Design review of a minibinder against Cmr5

The starting design was a 63-residue minibinder that laid two helices against a mostly helical patch of its target, the bacterial CRISPR type III-B/RAMP module-associated protein Cmr5. All structures and binding outcomes described here were predicted by computation, and none was measured in an experiment.

Target sequence: MAEKAKHIEQERAEWALKTIRTLKETKDANKKELLSHIRKLPSHIQSSGLAQTLLFYDGKQKRLATELARHLDLLKGNQGNTADAVKELVKSAENVRRKTRDALSAAQWLKRFAEVELEAGDQKQQGAD

Starting design: DDDEDEDEEDEEEDREEERMLRRQLIQLMMAIKKLMRKSKNEKARKAYAELFSIVLKLLREAQ

In silico complex, binder last:
Amino acid sequence: MAEKAKHIEQERAEWALKTIRTLKETKDANKKELLSHIRKLPSHIQSSGLAQTLLFYDGKQKRLATELARHLDLLKGNQGNTADAVKELVKSAENVRRKTRDALSAAQWLKRFAEVELEAGDQKQQGAD
Amino acid sequence: DDDEDEDEEDEEEDREEERMLRRQLIQLMMAIKKLMRKSKNEKARKAYAELFSIVLKLLREAQ
């Protein structure tokens, strides 16, 4: 019982860390802006819902929005955009509820790792990974 | 009643979740309309209009 929940959370954490590091390594990334948006992501999902959050973040942090959508199986492979993800999301009320719960959990891991990875000013720590 | 009030709170939480979903769908429709007004791309406006219709249908079906 606890082992299944632990496995799911481990997969979310692994995905979140990989995603943060990918976003961190984007050459033109504004790391302070990225951190600020990720810090707000869980509360934005909780207050506005996943669909509106994806549309909002498409204009602010497009790669983050599409990576989250892909994690939630709202995009097929590397194709599609945020509007496609929202269309898939809203196909049923149950899908919206389930995917929003999953997104909130994933966003909390993203926030945890963003606060570790993006606040750190030590470039040597970044290079050692 | 000496039974756990948690079962009644769980049912109330489910009803609150349903009301939250409907509120969020309405807010989503308003956000899509805003995106349509701001979009200068006709293809994007058409895509947002289609999305608006899908969300409206979902909202009506969730009644």
């Amino acid at each position: 019982m606890a082992e299944k929940a632990k496995h799911i959370e481990q997969e979310r954490a692994e995905w979140a860390l990989k995603t943060i590091r990918t976003l961190k390594e984007t050459k033109d990334a504004n790391k302070k802006e990225l951190l600020s948006h990720i810090r707000k992501l869980p509360s934005h999902i909780q207050s506005s819902g996943l669909a509106q959050t994806l549309l909002f973040y498409d204009g602010k942090q497009k790669r983050l929005a599409t990576e989250l959508a892909r994690h939630l199986d709202l995009l097929k492979g590397n194709q599609g955009n945020t509007a496609d993800a929202v269309k898939e999301l809203v196909k049923s009320a149950e899908n919206v509820r389930r995917k929003t719960r999953d997104a909130l959990s994933a966003a909390q891991w993203l926030k945890r790792f963003a606060e570790v990875e993006l606040e750190a000013g030590d470039q040597k720590q970044q290079g050692a990974d | 009643d000496d039974d756990e009030d948690e079962d009644e709170e769980d049912e109330e939480e489910d009803r609150e979740e349903e009301r939250m979903l409907r509120r969020q769908l309405i807010q989503l429709m308003m956000a899509i309309k805003k995106l349509m007004r701001k979009s200068k791309n006709e293809k994007a406006r058409k895509a947002y209009a289609e999305l608006f219709s899908i969300v409206l249908k979902l909202l009506r079906e969730a009644q």

On the binder's first helix, Glu17 formed a salt bridge with target Arg101, and Leu21 rested on target Ala93 and Val96. Binder Gln24 hydrogen-bonded to the backbone of target Gln46 and lay against Ser48 and Gly49. Further along, binder Leu28 met target Ala51 and Gln52, Ala31 met target Gln52, and Leu35 covered target Leu55.

On the second helix, binder Glu50 paired with target Lys87. Binder Leu51 sat against target Val86 and Lys87, Ile54 against that same lysine, Val55 against target Val90, and Leu58 across target Val90, Ser92 and Ala93. Each mutant was made from the best design so far, called the parent, and compared with it.

A31L and L58W on the binder sent predicted binding far below that of the parent. Ala31 had lain against target Gln52 and Leu58 against the surface around target Val90, but the mutant could not be placed reliably on the target, so its contacts were unknown. Both mutations added bulk within the interface, which suggested crowding, although neither could be blamed alone. The starting design remained the parent.

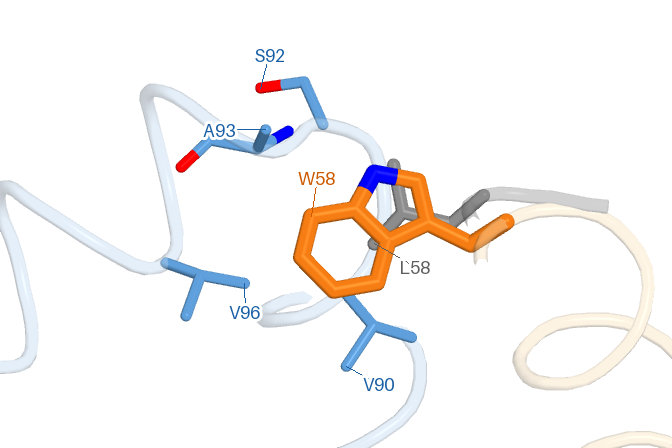
L58W beside target Val90, Ser92, Ala93 and Val96, with the old side chain in gray, the new one in orange and target residues in blue. The close-ups each come from a single predicted structure, whose polar contacts are dashed; some don't hold up in repeat predictions, and the text doesn't count them.

Q27N with A31T appeared neutral for predicted binding. Binder position 27 only grazed target Gln52, whether it held glutamine or the shorter asparagine. Thr31 kept the alanine's contact with target Gln52 and added a hydrogen bond to it, as a small hydroxyl side chain can beside an amide. Either that bond was worth little here or the change at 27 offset it. The pair was not kept.

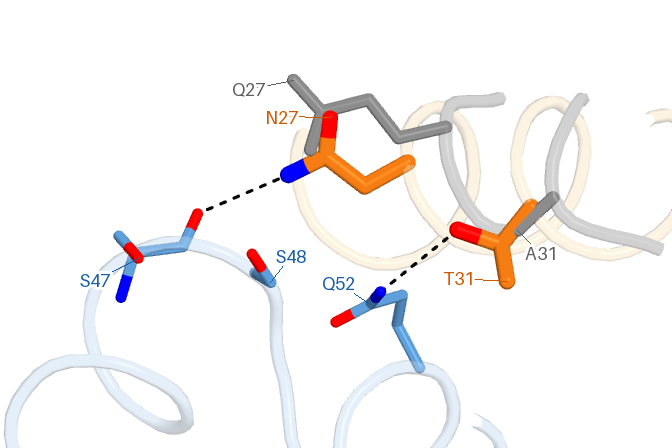
A31T and Q27N, shown with target Ser47, Ser48 and Gln52.

In the mutant carrying A47D and I54A, predicted recognition of the target was better. Binder Ala47 had made no lasting contact, and Asp47 just reached target Ala83. Ile54 had leaned on target Lys87, whereas Ala54 only skimmed Lys87 and Val90, and binder Leu51 gained a contact with target Leu55. Trimming the isoleucine may have let the second helix settle more favorably, or the added negative charge may have suited the area near target Lys87. The two effects were not separated, and both mutations were carried forward.

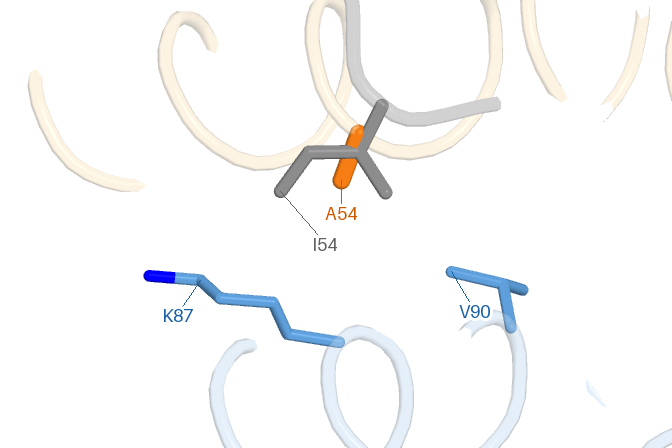
I54A, shown with target Lys87 and Val90.

When R22A and A31T were introduced, the modelled complex was tighter. Binder position 22 had no stable partner on the target as either arginine or alanine. Thr31 again added a hydrogen bond to target Gln52 while staying packed against it, and binder Leu28 lost its contact with that glutamine. The bond was the most visible gain, but alanine favors helices and removing an arginine changes the binder's charge, so R22A could also have contributed. This mutant became the parent.

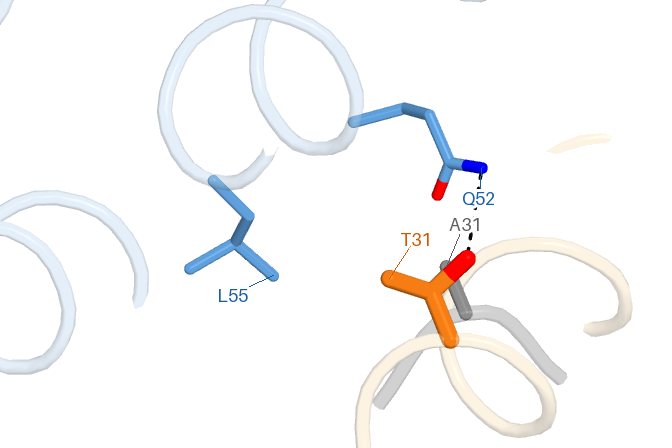
A31T, shown with target Gln52 and Leu55.

The D14E mutant was judged equivalent to the parent in predicted binding. Neither aspartate nor glutamate at binder position 14 held a contact with the target, so the mutation kept the charge and lengthened the side chain without finding a partner. Asp14 stayed.

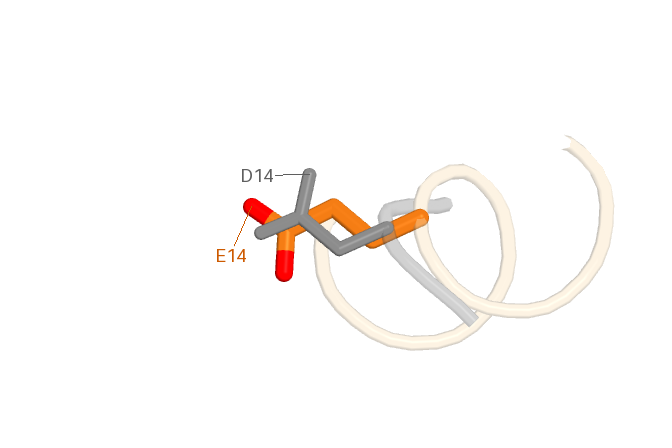
D14E, with no target residue near enough to be drawn.

A44S on the binder left predicted binding flat. This position on the second helix made no persistent contact before or after, and the added hydroxyl apparently had nothing on the target to bond with. The parent was unchanged.

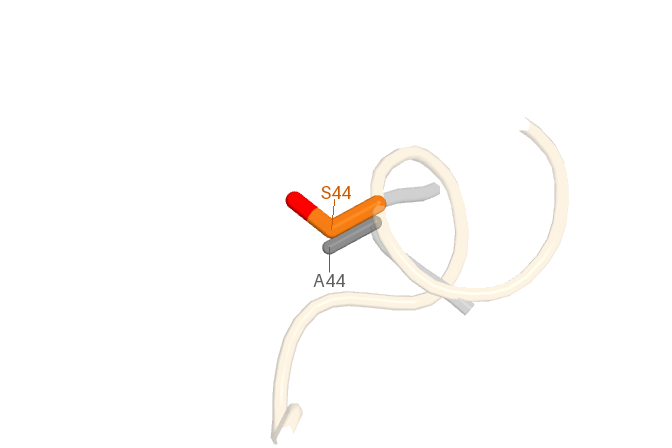
A44S, with no target residue close enough to show.

D10E appeared to have no effect on computed binding. Binder residue 10 lay in the acidic early stretch of the first helix and did not engage the target in either form. Exchanging one acid for another there offered little new chemistry, and the mutation was dropped.

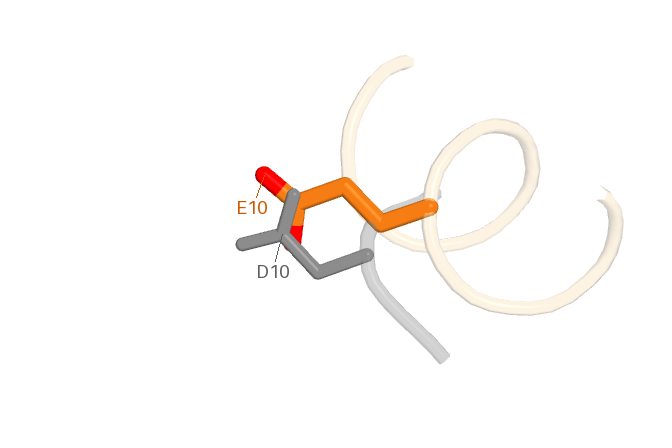
D10E, with no target residue within drawing range.

In the L28S mutant, predicted recognition of the target was intact. Binder Leu28 had rested on target Ala51, while Ser28 lay against target Gln52 and hydrogen-bonded to its backbone. Binder Gln24 recovered its bond to the backbone of target Gln46 and its contact with Gly49, both of which had lapsed in the parent, and binder Thr31 shifted its packing from target Gln52 to Leu55. The new polar contacts may have made up for the lost hydrophobic one. With no net gain, Leu28 was retained.

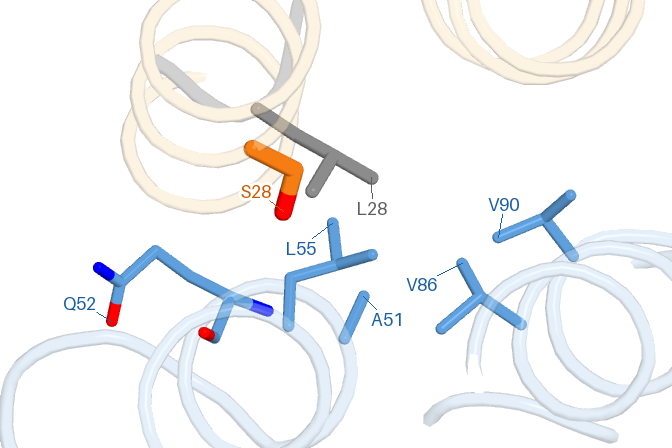
L28S among target Ala51, Gln52, Leu55, Val86 and Val90.

With E17Q introduced, the complex was predicted to be about as tight as before. In this parent, binder Glu17 no longer had its original salt bridge to target Arg101 and merely brushed Arg97. Gln17 did the same, and binder Leu21 lost contact with target Val96. The negative charge at 17 therefore seemed to contribute little. The mutation was not kept.

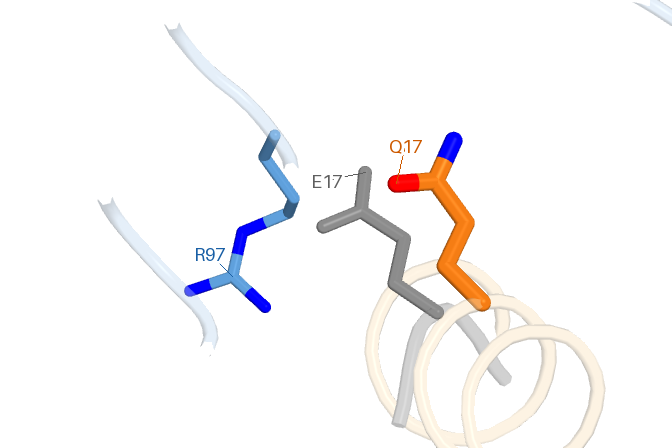
E17Q, shown with target Arg97.

The mutant combining Q27N and R37K was judged worse than the parent in predicted binding. Shortening binder Gln27 removed its glancing contact with target Gln52, while position 37 stayed clear of the target as arginine or lysine. Such small contact changes did not readily explain the loss. A cost from Q27N would also fit its earlier neutral pairing with A31T, but it was never tested alone. Both mutations were discarded.

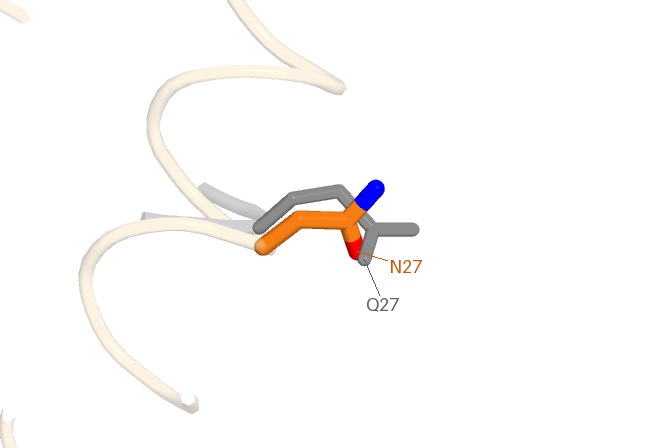
Q27N, with no target residue near enough to appear.

L35N and L51I on the binder brought predicted binding down. Leu35 had covered target Leu55, and the polar Asn35 made no lasting contact. Ile51 kept the leucine's contacts with target Ala83, Val86 and Lys87 but also let go of Leu55. Elsewhere, binder Gln24 gained a hydrogen bond to the backbone of target Ser47, and binder Leu28 and Asp47 gained packing against target Gln52 and Ala83, respectively. Binder Leu21 came off target Ala93, and Thr31 stopped packing against target Gln52. Uncovering the hydrophobic target Leu55 was a plausible cause, and both mutations had a part in that. The parent stood.

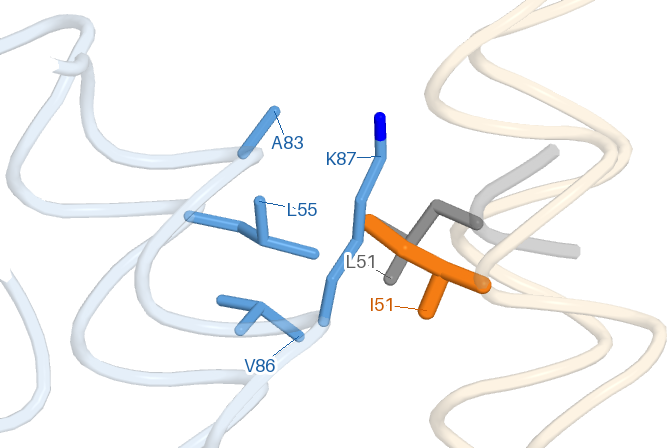
L51I among target Leu55, Ala83, Val86 and Lys87.

V55Y appeared to compromise predicted binding severely. Binder Val55 had sat directly against target Val90, and with tyrosine in its place no dependable bound arrangement emerged. A contact between two valines probably left too little room for a large ring with a polar tip. Val55 was kept.

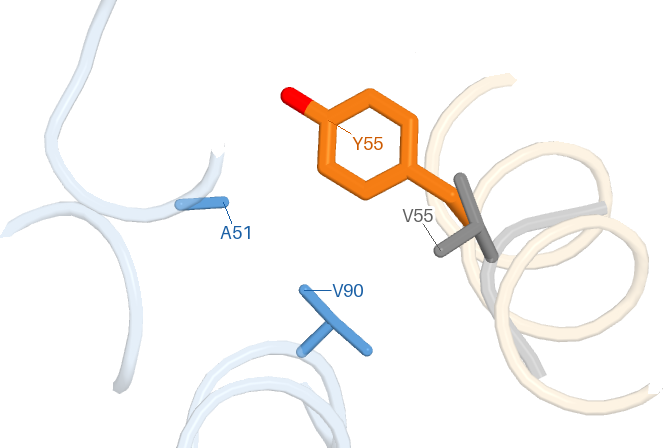
V55Y, shown with target Ala51 and Val90.

In the mutant with E50Y and L58Y, predicted recognition of the target was far poorer. Binder Glu50 had formed the salt bridge with target Lys87, and Leu58 had lain on target Val90 and Ser92. The mutant's placement was too uncertain to give new contacts. Losing the charge pair, crowding at 58, or both could have been responsible. Tryptophan and tyrosine at 58 had each now accompanied a large loss, though always with a second mutation. Neither change was adopted.

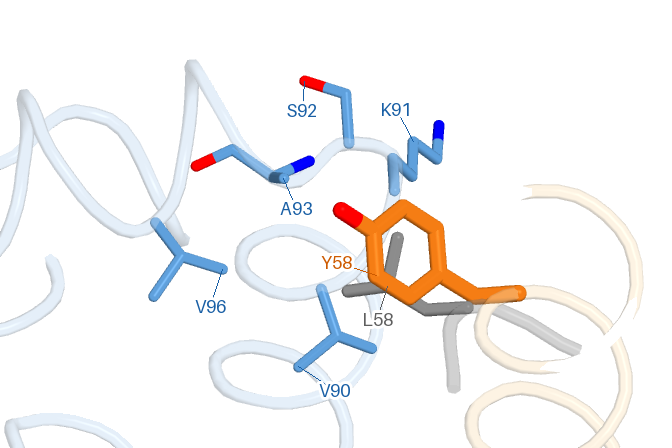
L58Y beside target Val90, Lys91, Ser92, Ala93 and Val96.

When E17D and L28Y were introduced, the computed complex was much weaker. Binder Glu17 had only grazed target Arg97, whereas Leu28 had sat on target Ala51 in the middle of the interface. The mutant found no trustworthy position on the target. Since position 17 had already tolerated losing its charge, the bulky tyrosine was the likelier cause, although this pair could not establish that. The parent was retained.

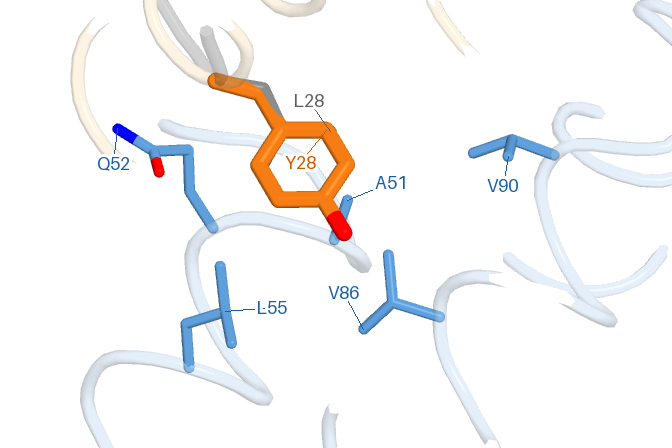
L28Y among target Ala51, Gln52, Leu55, Val86 and Val90.

Set against the parent, the E17W mutant was judged better in predicted binding. Where the glutamate had hardly reached target Arg97, Trp17 lay against both Val96 and Arg97, and binder Asp14 gained a salt bridge to that arginine. A broad indole ring can cover a valine and the long side chain of an arginine together, and this end of the interface apparently had room for one. The ring may also have held target Arg97 within reach of Asp14. As the only mutation, E17W could be credited with the gain, and it was carried forward.

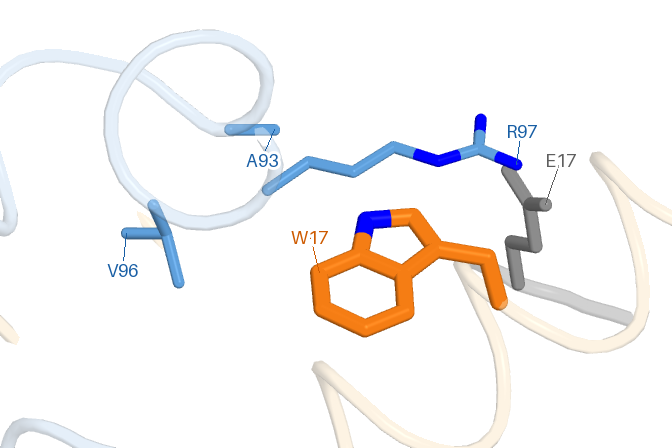
E17W, shown with target Ala93, Val96 and Arg97.

L28Y alone on the binder drove predicted binding far below that of the new parent. Leu28 had touched target Ala51, and Tyr28 reached Ala51, Gln52, Leu55 and Val86. However, binder Thr31 lost its packing against target Gln52, and binder Leu51 lost target Ala83. The ring seemed to act as a wedge, touching more of the target while disturbing its neighbors' fit. That reading agreed with the tolerance for a small serine here and with the large loss when tyrosine was paired with E17D. Leu28 stayed.

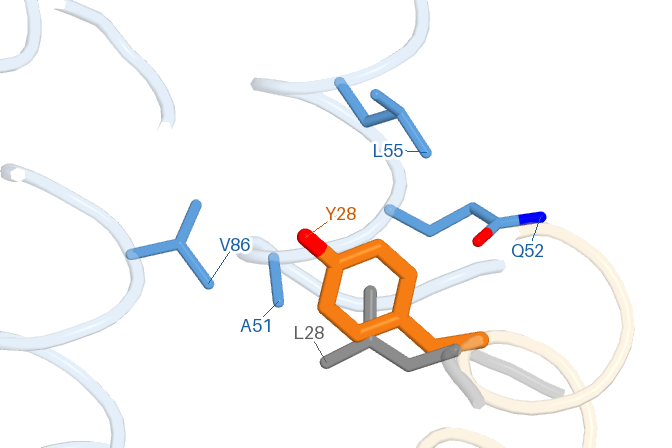
L28Y among target Ala51, Gln52, Leu55 and Val86.

E13I with E50D appeared neutral for predicted binding. Binder position 13 only skimmed target Arg97 as either glutamate or isoleucine. The shorter Asp50 gave up the salt bridge to target Lys87 and kept just a marginal contact with it. This suggested that the bridge was dispensable, at least with an acid still nearby, unless Ile13 had compensated for it. The pair was not kept.

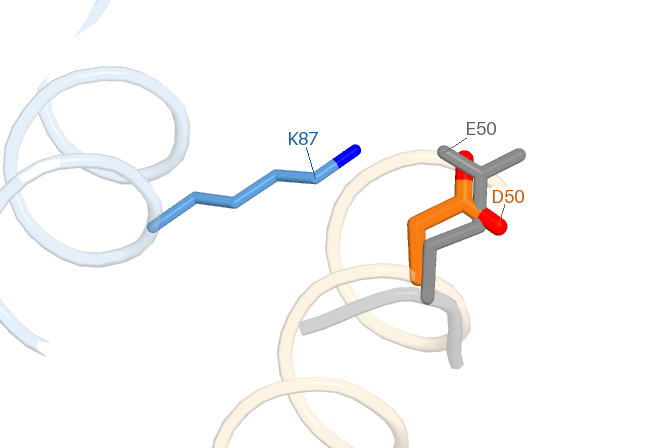
E50D, shown with target Lys87.

The best design overall was the one produced by adding E17W, which also carried R22A, A31T, A47D and I54A. Its predicted binding was far better than that of the starting design, and its interface was modelled with confidence.

Final design: DDDEDEDEEDEEEDREWERMLARQLIQLMMTIKKLMRKSKNEKARKDYAELFSAVLKLLREAQ

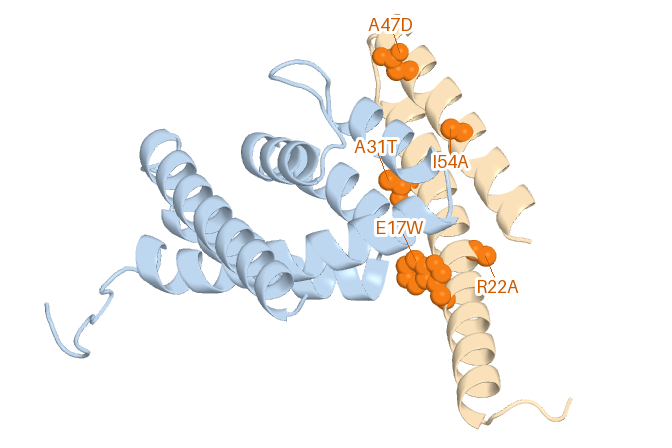
The whole final complex, with the target in pale blue, the binder in pale orange and the side chains that differ from the start as orange spheres.

Taken together, the predictions favored a binder with a core of medium-sized aliphatic side chains. On the first helix, these were Leu21 on target Ala93 and Val96, Leu28 on target Ala51, and Leu35 on target Leu55. On the second, they were Leu51 on target Ala83, Val86 and Lys87, Val55 on target Val90, and Leu58 on target Val90, Ser92 and Ala93. Serine was an even trade at 28.

Around that core, the clearest predicted gain came from tryptophan at binder position 17, lying over target Val96 and Arg97 while binder Asp14 paired with the arginine. The predictions also favored Thr31 bonded to target Gln52, together with Ala22, and a small Ala54, together with Asp47, though each was supported only as part of its pair. Binder Gln24 lay against target Ser48, and Glu50 paired with target Lys87, where a shorter acid seemed acceptable. Conservative changes at binder positions 10, 14 and 44 brought nothing.

The predictions most strongly disfavored aromatic rings in the core, as shown directly for tyrosine at binder positions 28 and 55 and suggested by the double mutants at 58. They also argued for keeping target Leu55 covered and, less certainly, for avoiding leucine at binder position 31 and asparagine at 27.